# Reshaping a nanobody interface, one side chain at a time

The target is an HPr-rel-A system PqqD family peptide chaperone from Oceanospirillales.

Target sequence: MTQVASCRFDLDPRIQLCALGDQLLAFHQASGDTHLLEGVAAELVNRLAEAPLTREALEQLDSTDLQISLSRLMMELDHLGIVRARECE

Starting nanobody, numbered sequentially along the chain: QVQLQESGGGSVQAGGSLRLSCVASGSTFSIRLMDWYRQAPGKQRELVAGISSDGSTVYGDFVKGRFTISRDNAKNTVYLQMDSLKPEDTAVYYCAAFSISGGRTASFYWGHGTQVTVSS

This is the structural model for those sequences.
């Protein structure tokens, strides 16, 4: 199963964010789960707070220094309840 | 905090094999992604292989079929078996992980890298 089937990523609407220096606190209002995000994960979630991200946008965001699979990272954030991944049509 | 330590790098002749290991250590943590990246001089870092929390794997197009990623969850270790090595595989290989540590901190961690050199 390839993860390229997901085309759009949204911040879960029940997530409340609080910046703590270089870190980002993500609180899920329904479950009470709390995660402290750092680095690339925090950057992606901050961007999601402004607008949904498409798979195409993620491909353009790949950092030369990191060059990690951002879609796979987004899927892990979805599993944590922070991100909502949506399939292509 | 999670620390990643690579081992198994070195020099081999073309056609040879190497097995890289990466051990994750630290206080209370859960590993979500374990990946291998490589960077040759003057080139961009590129994904070699990755294994996700559900056990699914991915491979870079250039290495698929010659390399195999696997993990041992009990030892928090990921392996990269590299067979049929070519001089163009010469690079520093980095272990990387997305992990939850201390029960709540989610971050992406990098190892220091291990050199792989393949001679013709």
């Amino acid at each position: 199963m390839t993860q390229v089937a997901s085309c759009r990523f949204d911040l879960d609407p029940r997530i409340q964010l609080c910046a703590l220096g270089d870190q980002l606190l993500a609180f899920h209002q329904a479950s009470g789960d709390t995660h402290l995000l750092e680095g690339v994960a925090a950057e992606l979630v901050n961007r999601l707070a402004e607008a949904p991200l498409t798979r195409e946008a993620l491909e353009q965001l790949d950092s030369t220094d990191l060059q990690i699979s951002l879609s796979r990272l987004m899927m892990e954030l979805d599993h944590l309840g922070i991100v909502r991944a949506r399939e292509c049509e | 905090q999670v620390q990643l330590q690579e081992s198994g790098g070195g020099s081999v002749q073309a056609g040879g094999s190497l097995r890289l290991s990466c051990v994750a250590s630290g206080s209370t943590f859960s590993i979500r992604l374990m990946d291998w990246y490589r960077q040759a001089p003057g080139k961009q870092r590129e994904l070699v292989a990755g294994i996700s929390s559900d056990g699914s794997t991915v491979y870079g197009d250039f290495v698929k079929g010659r390399f195999t990623i696997s993990r041992d969850n009990a030892k928090n270790t990921v392996y990269l078996q590299m067979d049929s090595l070519k001089p163009e595989d010469t690079a520093v290989y980095y272990c990387a992980a997305f992990s939850i540590s201390g029960g709540r901190t989610a971050s992406f961690y990098w190892g220091h890298g291990t050199q792989v050199t393949v001679s013709s």

All structures and outcomes here are computed predictions, untested in the laboratory.

## Trial 1: F108R

F108R, in the binder's CDR3, ranks far lower than the starting design, which remains the reference. The phenylalanine rests against target I68, whereas the arginine variant cannot be placed reliably on the target. A long, positively charged side chain may be a poor match for this spot.

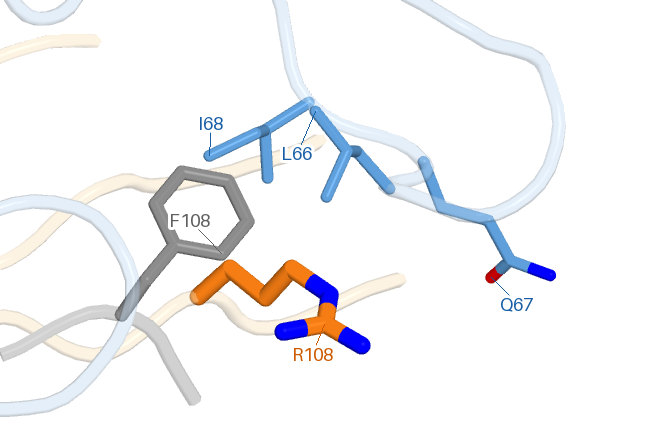
F108R near target L66, Q67 and I68, with the old side chain in gray, the new one in orange and target residues in blue. In every panel, a dashed line is a polar contact in that particular model; only those that persist from model to model count as bonds in the text.

## Trial 2: T105S

With T105S in CDR3, the design is less likely to bind, by the model. Threonine lies against target E38, and with serine no dependable complex emerges. Serine keeps the hydroxyl but lacks the methyl group, which may help to fill the contact or steady the loop.

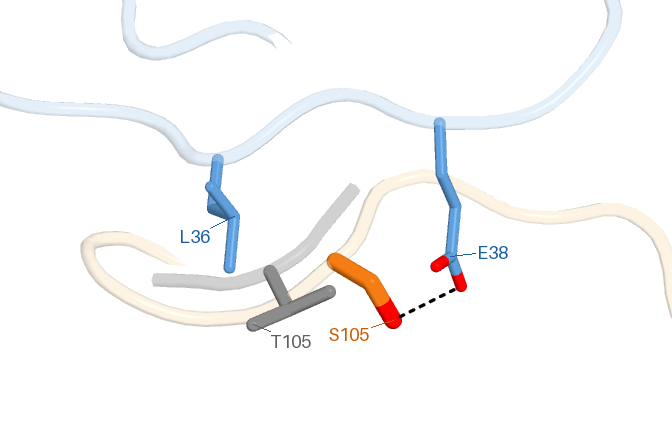
T105S beside target L36 and E38.

## Trial 3: F98I

The CDR3 replacement F98I ranks far lower. The original ring nestles among target A41, L73, E76 and L77, a largely hydrophobic patch formed by helices. Isoleucine leaves the binding arrangement uncertain. It is also hydrophobic, but shorter and branched, which suggests that size and shape matter here.

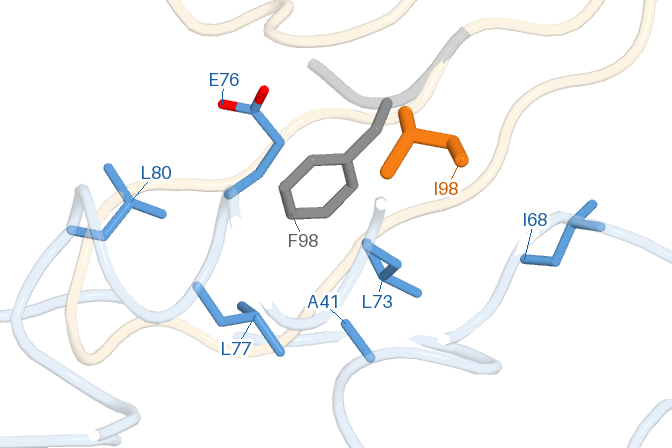
F98I laid onto the reference pose, with target A41, I68, L73, E76, L77 and L80.

## Trial 4: A106G

A106G, also in CDR3, lowers the ranking. The alanine backbone hydrogen-bonds to the backbones of target L36 and E38, while glycine only grazes that stretch. Binder R32 gains contact with target L80, but binder F98 loses target L77. Glycine could make the same backbone bonds, so its greater flexibility is a plausible cause of their loss.

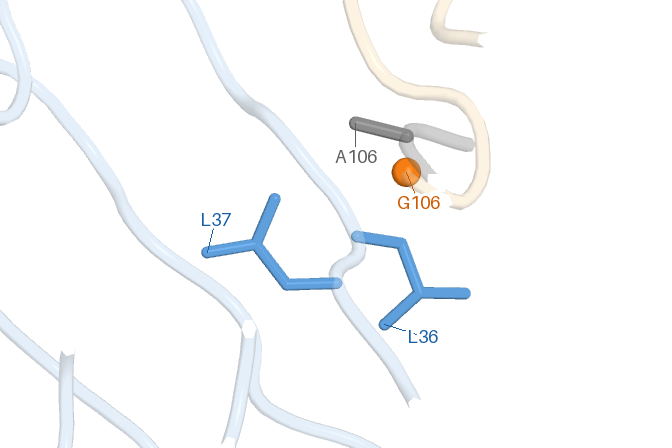
A106G alongside target L36 and L37.

## Trial 5: F98L

By the model, F98L makes the nanobody far less likely to bind. Phenylalanine touches target A41, L73, E76 and L77, but leucine yields no trustworthy placement. Since both leucine and isoleucine fall short, the patch seems to prefer a broad, flat ring.

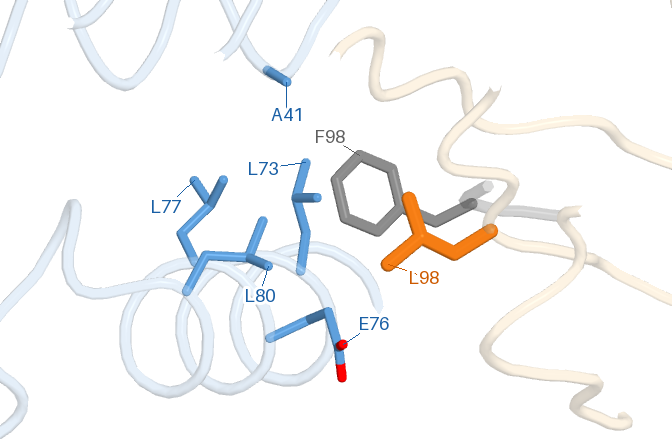
F98L among target A41, L73, E76, L77 and L80.

## Trial 6: S56H

In CDR2, S56H ranks lower than the reference. Neither serine nor histidine keeps a consistent contact with the target. Elsewhere, binder R32 gains a hydrogen bond to target H79, and binder S52 loses one to target R72. The cost may therefore be indirect, through a disturbance of CDR2.

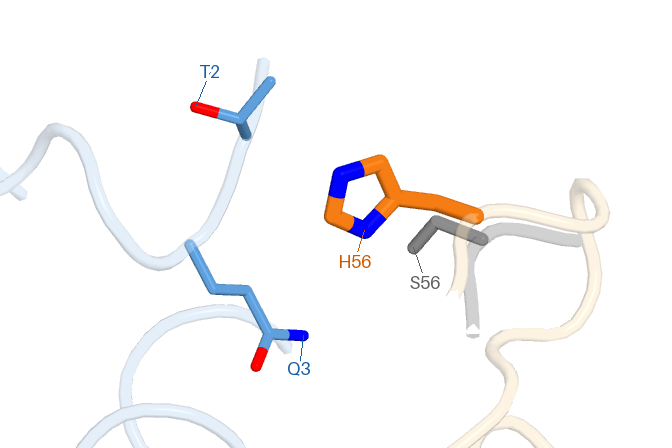
S56H with target T2 and Q3.

## Trial 7: S99A

S99A, in CDR3, ranks higher and becomes the new reference. Neither residue engages the target steadily, so the contacts do not explain the gain. The position lies between binder F98 and I100, both of which touch the target, and an effect on loop shape is one possibility.

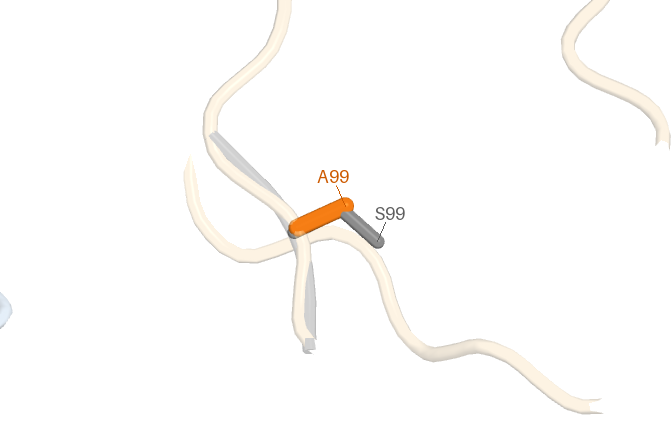
S99A, with no target residue close enough to be drawn.

## Trial 8: G50E

Adding G50E in CDR2 gives a far lower ranking than S99A alone. Glycine just brushes target R72, and with glutamate the model cannot settle on a complex. Although an acid near arginine looks attractive, there may be no room for it, or it may be repelled by binder D35, which already pairs with that arginine.

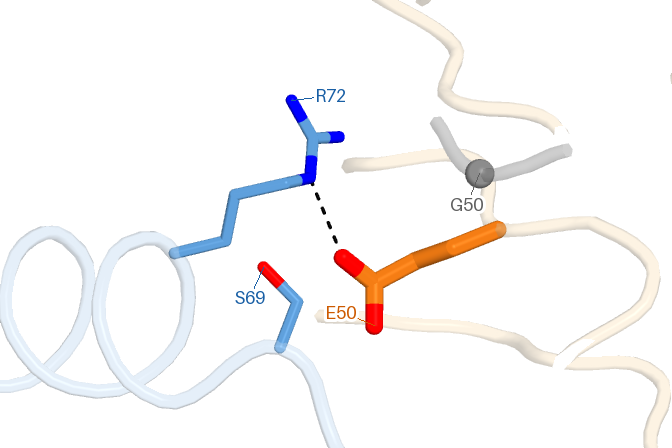
G50E near target S69 and R72.

## Trial 9: L33F

The CDR1 replacement L33F leaves the design less likely to bind, by the model. Leucine sits against target R72 and E76, and phenylalanine reaches L73 as well. Binder T105 also gains contact with target L36. However, binder S53 loses its hydrogen bond to target E76, and binder F98 loses target L77. The larger ring may win its extra contact by displacing its neighbors.

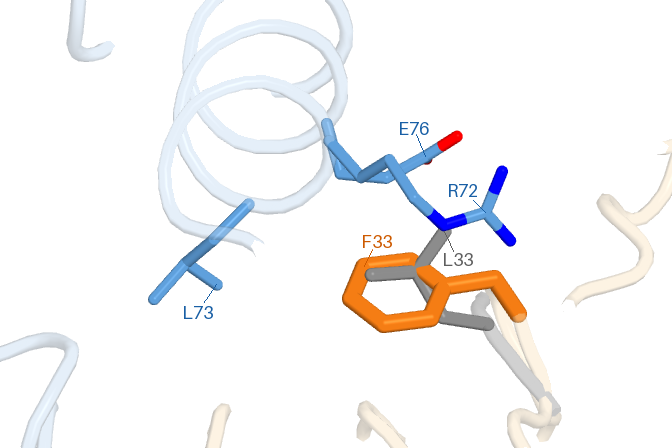
L33F against target R72, L73 and E76.

## Trial 10: L33D

L33D ranks far below the reference. In place of leucine's nonpolar contacts, aspartate forms a salt bridge with target R72 but also presses against the negatively charged target E76. The hydrogen bond from binder S52 to target R72 disappears. Repulsion and the lost bond probably outweigh the new pairing: a charge has to suit all of its neighbors.

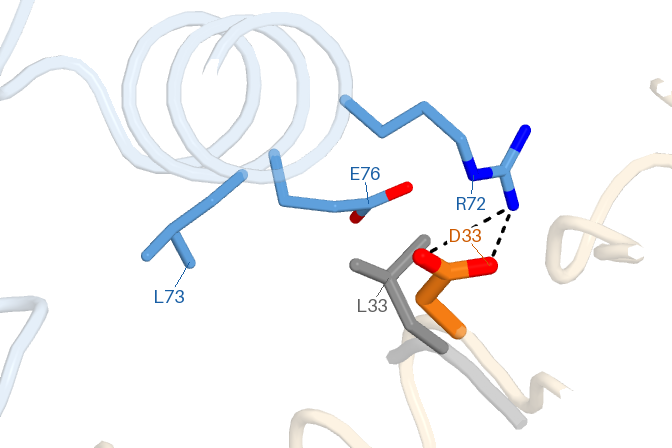
L33D with target R72, L73 and E76.

## Trial 11: F98L

F98L, now on the reference carrying S99A, ranks far lower. Leucine keeps the ring's contacts with target L73 and E76 but gives up A41 and L77. A new contact between binder T105 and target L36 apparently cannot make up for the incomplete coverage of the hydrophobic patch.

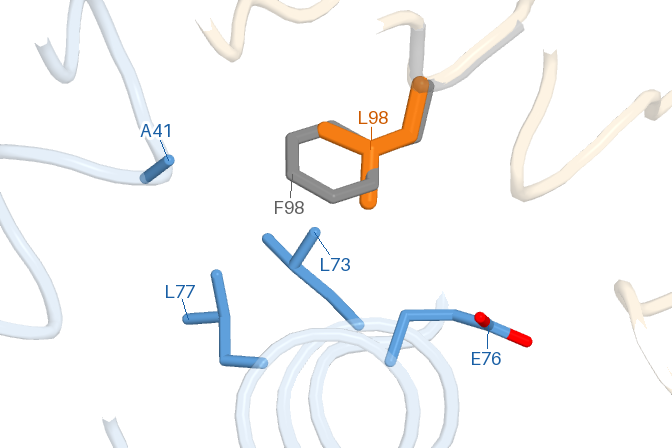
F98L facing target A41, L73, E76 and L77.

## Trial 12: R104Y

The model finds the design more likely to bind with R104Y in CDR3, and the reference becomes S99A+R104Y. Both residues form a backbone hydrogen bond with the backbone of target L36, but tyrosine also leans against that leucine. The gain plausibly comes from adding nonpolar contact while preserving the pairing with the target's strand.

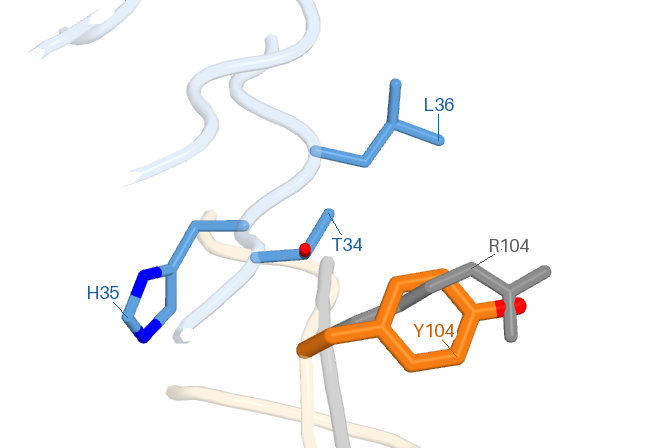
R104Y beside target T34, H35 and L36.

## Trial 13: R32M

R32M, in CDR1, ranks about level with the reference and is not kept. Arginine touches target E76 and forms a salt bridge with it, while methionine rests against both E76 and L80. Binder S53 gains a hydrogen bond to target H79, and binder Y37 loses one to the backbone of target S69. These exchanges seem to cancel, suggesting that this salt bridge is replaceable.

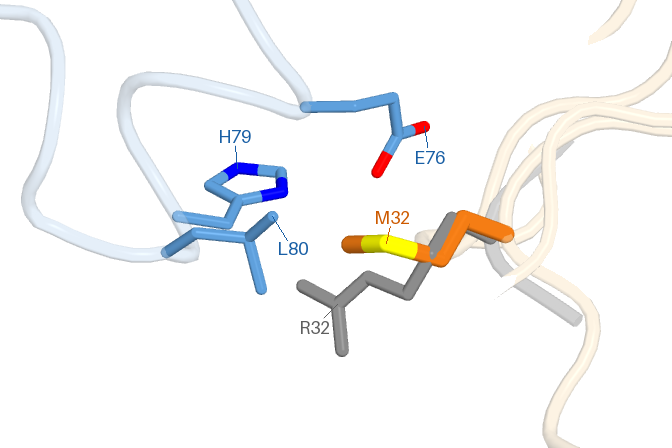
R32M near target E76, H79 and L80.

## Trial 14: S52Y

With S52Y in CDR2, the ranking falls sharply. Like serine, tyrosine hydrogen-bonds to target R72, and it also lies against that side chain. Binder F98 additionally reaches target L80. These contacts do not account for the drop, though fitting a bulky ring into a serine's space could cause strain.

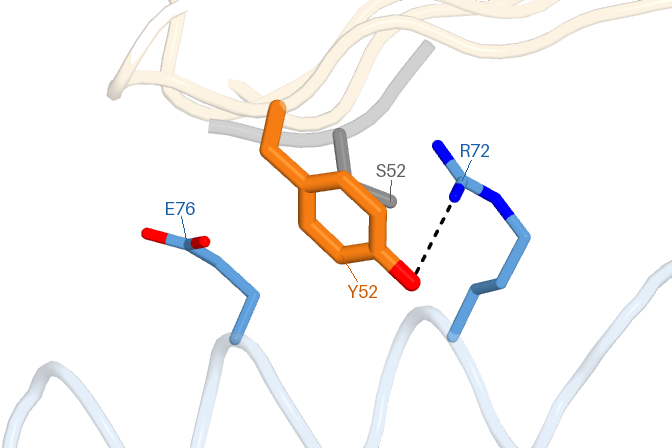
S52Y with target R72 and E76.

## Trial 15: F108D

F108D ranks higher, making S99A+R104Y+F108D the reference. The phenylalanine it replaces touches target V40 and I68. Aspartate gives up I68 but stays against V40 and hydrogen-bonds to its backbone. In the binder's framework, R45 gains contact with target L66, and W110 with target Q67. A carboxylate can accept a hydrogen bond from a backbone amide, which may explain why it suits this site better than phenylalanine or arginine.

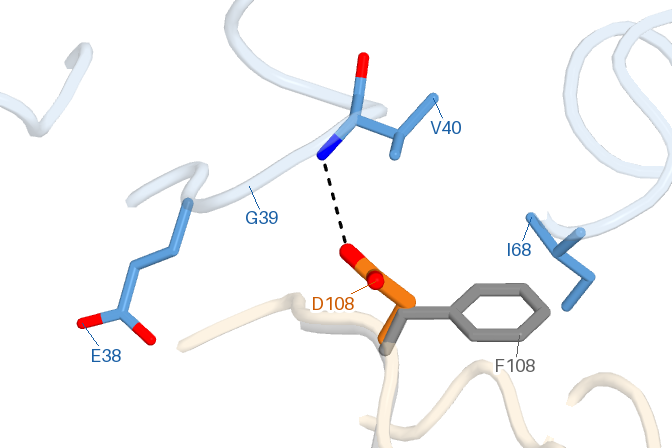
F108D near target E38, G39, V40 and I68.

## Trial 16: F98L

On this updated reference, F98L ranks lower. Phenylalanine now spans target A41, L73, E76, L77 and L80, of which leucine retains only E76. The penalty is milder than before, perhaps because the rest of the interface offers more support, but the ring is still preferred.

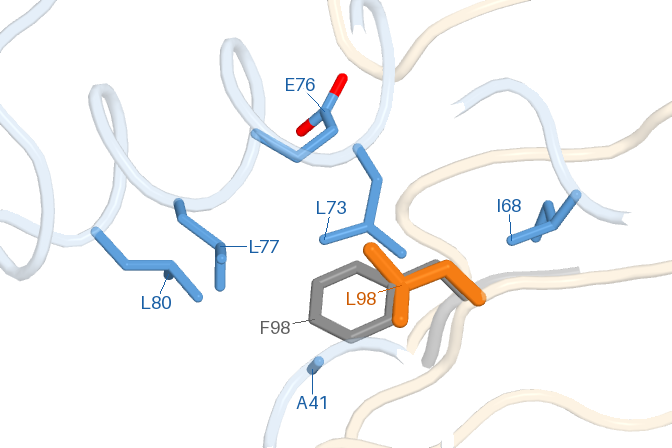
F98L among target A41, I68, L73, E76, L77 and L80.

## Trial 17: D35Y

D35Y, in CDR1, makes binding far less likely, by the model. Aspartate sits against target R72 in a salt bridge, and the tyrosine variant has no reliable placement. Either the missing charge or the added bulk could be responsible.

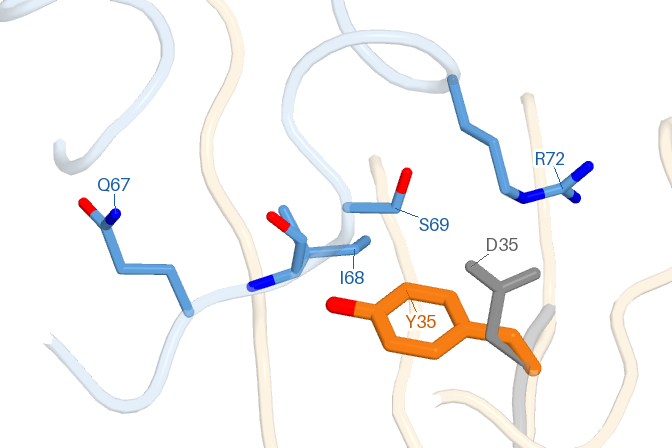
D35Y laid onto the reference pose, with target Q67, I68, S69 and R72.

## Trial 18: D35T

D35T ranks far lower, leaving the reference unchanged. The salt bridge to target R72 is gone, threonine finds no lasting contact, and the nanobody adopts a different pose. Because a small neutral residue fares poorly just as a large one does, losing the charge is the likelier shared cause.

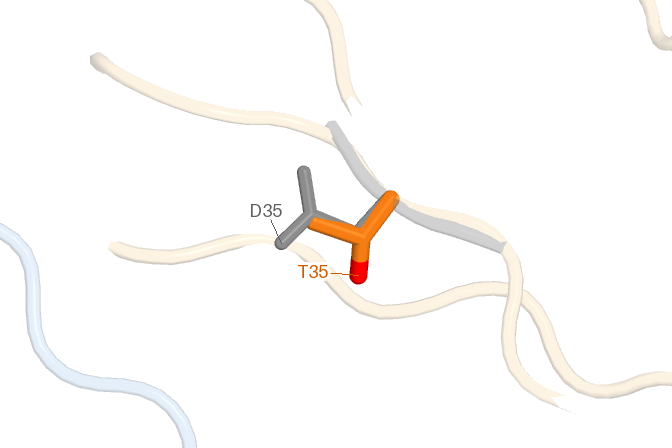
D35T with the reference binder laid onto the new pose, and no target residue close enough to be drawn.

## The resulting design

The best design is S99A+R104Y+F108D. It ranks far higher than the starting nanobody, and its interface is predicted with confidence.

Final sequence: QVQLQESGGGSVQAGGSLRLSCVASGSTFSIRLMDWYRQAPGKQRELVAGISSDGSTVYGDFVKGRFTISRDNAKNTVYLQMDSLKPEDTAVYYCAAFAISGGYTASDYWGHGTQVTVSS

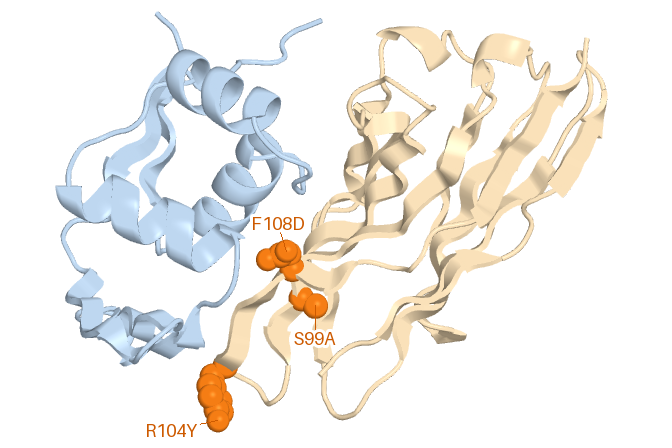
The whole final complex, with the target in pale blue, the binder in pale orange and side chains that differ from the start as orange spheres.

## What this target wants from a binder

On the target's helices, the predictions favor phenylalanine at binder position 98, covering target A41, L73, L77 and L80, and aspartate at binder position 35, paired with target R72. Around that arginine, they favor keeping the binder's small G50, hydrogen-bonding S52 and medium-sized, nonpolar L33. Binder position 32 is more tolerant, accepting arginine or methionine.

Along target L36 to V40, the predictions favor a CDR3 that pairs backbone to backbone through positions 104 and 106. The preferred binder side chains are tyrosine at 104 for nonpolar contact, threonine at 105, alanine at 106, and aspartate at 108 as a hydrogen-bond acceptor. Alanine is also favored at 99, without a steady contact.

By the model, the binder replacements to avoid are smaller aliphatic residues at 98, neutral ones at 35, glycine at 106, arginine at 108, rings at 33, 52 or 56, and extra acids at 33 or 50. An added contact or salt bridge does not by itself improve predicted binding, so each needs weighing against the room available and the interactions it disturbs.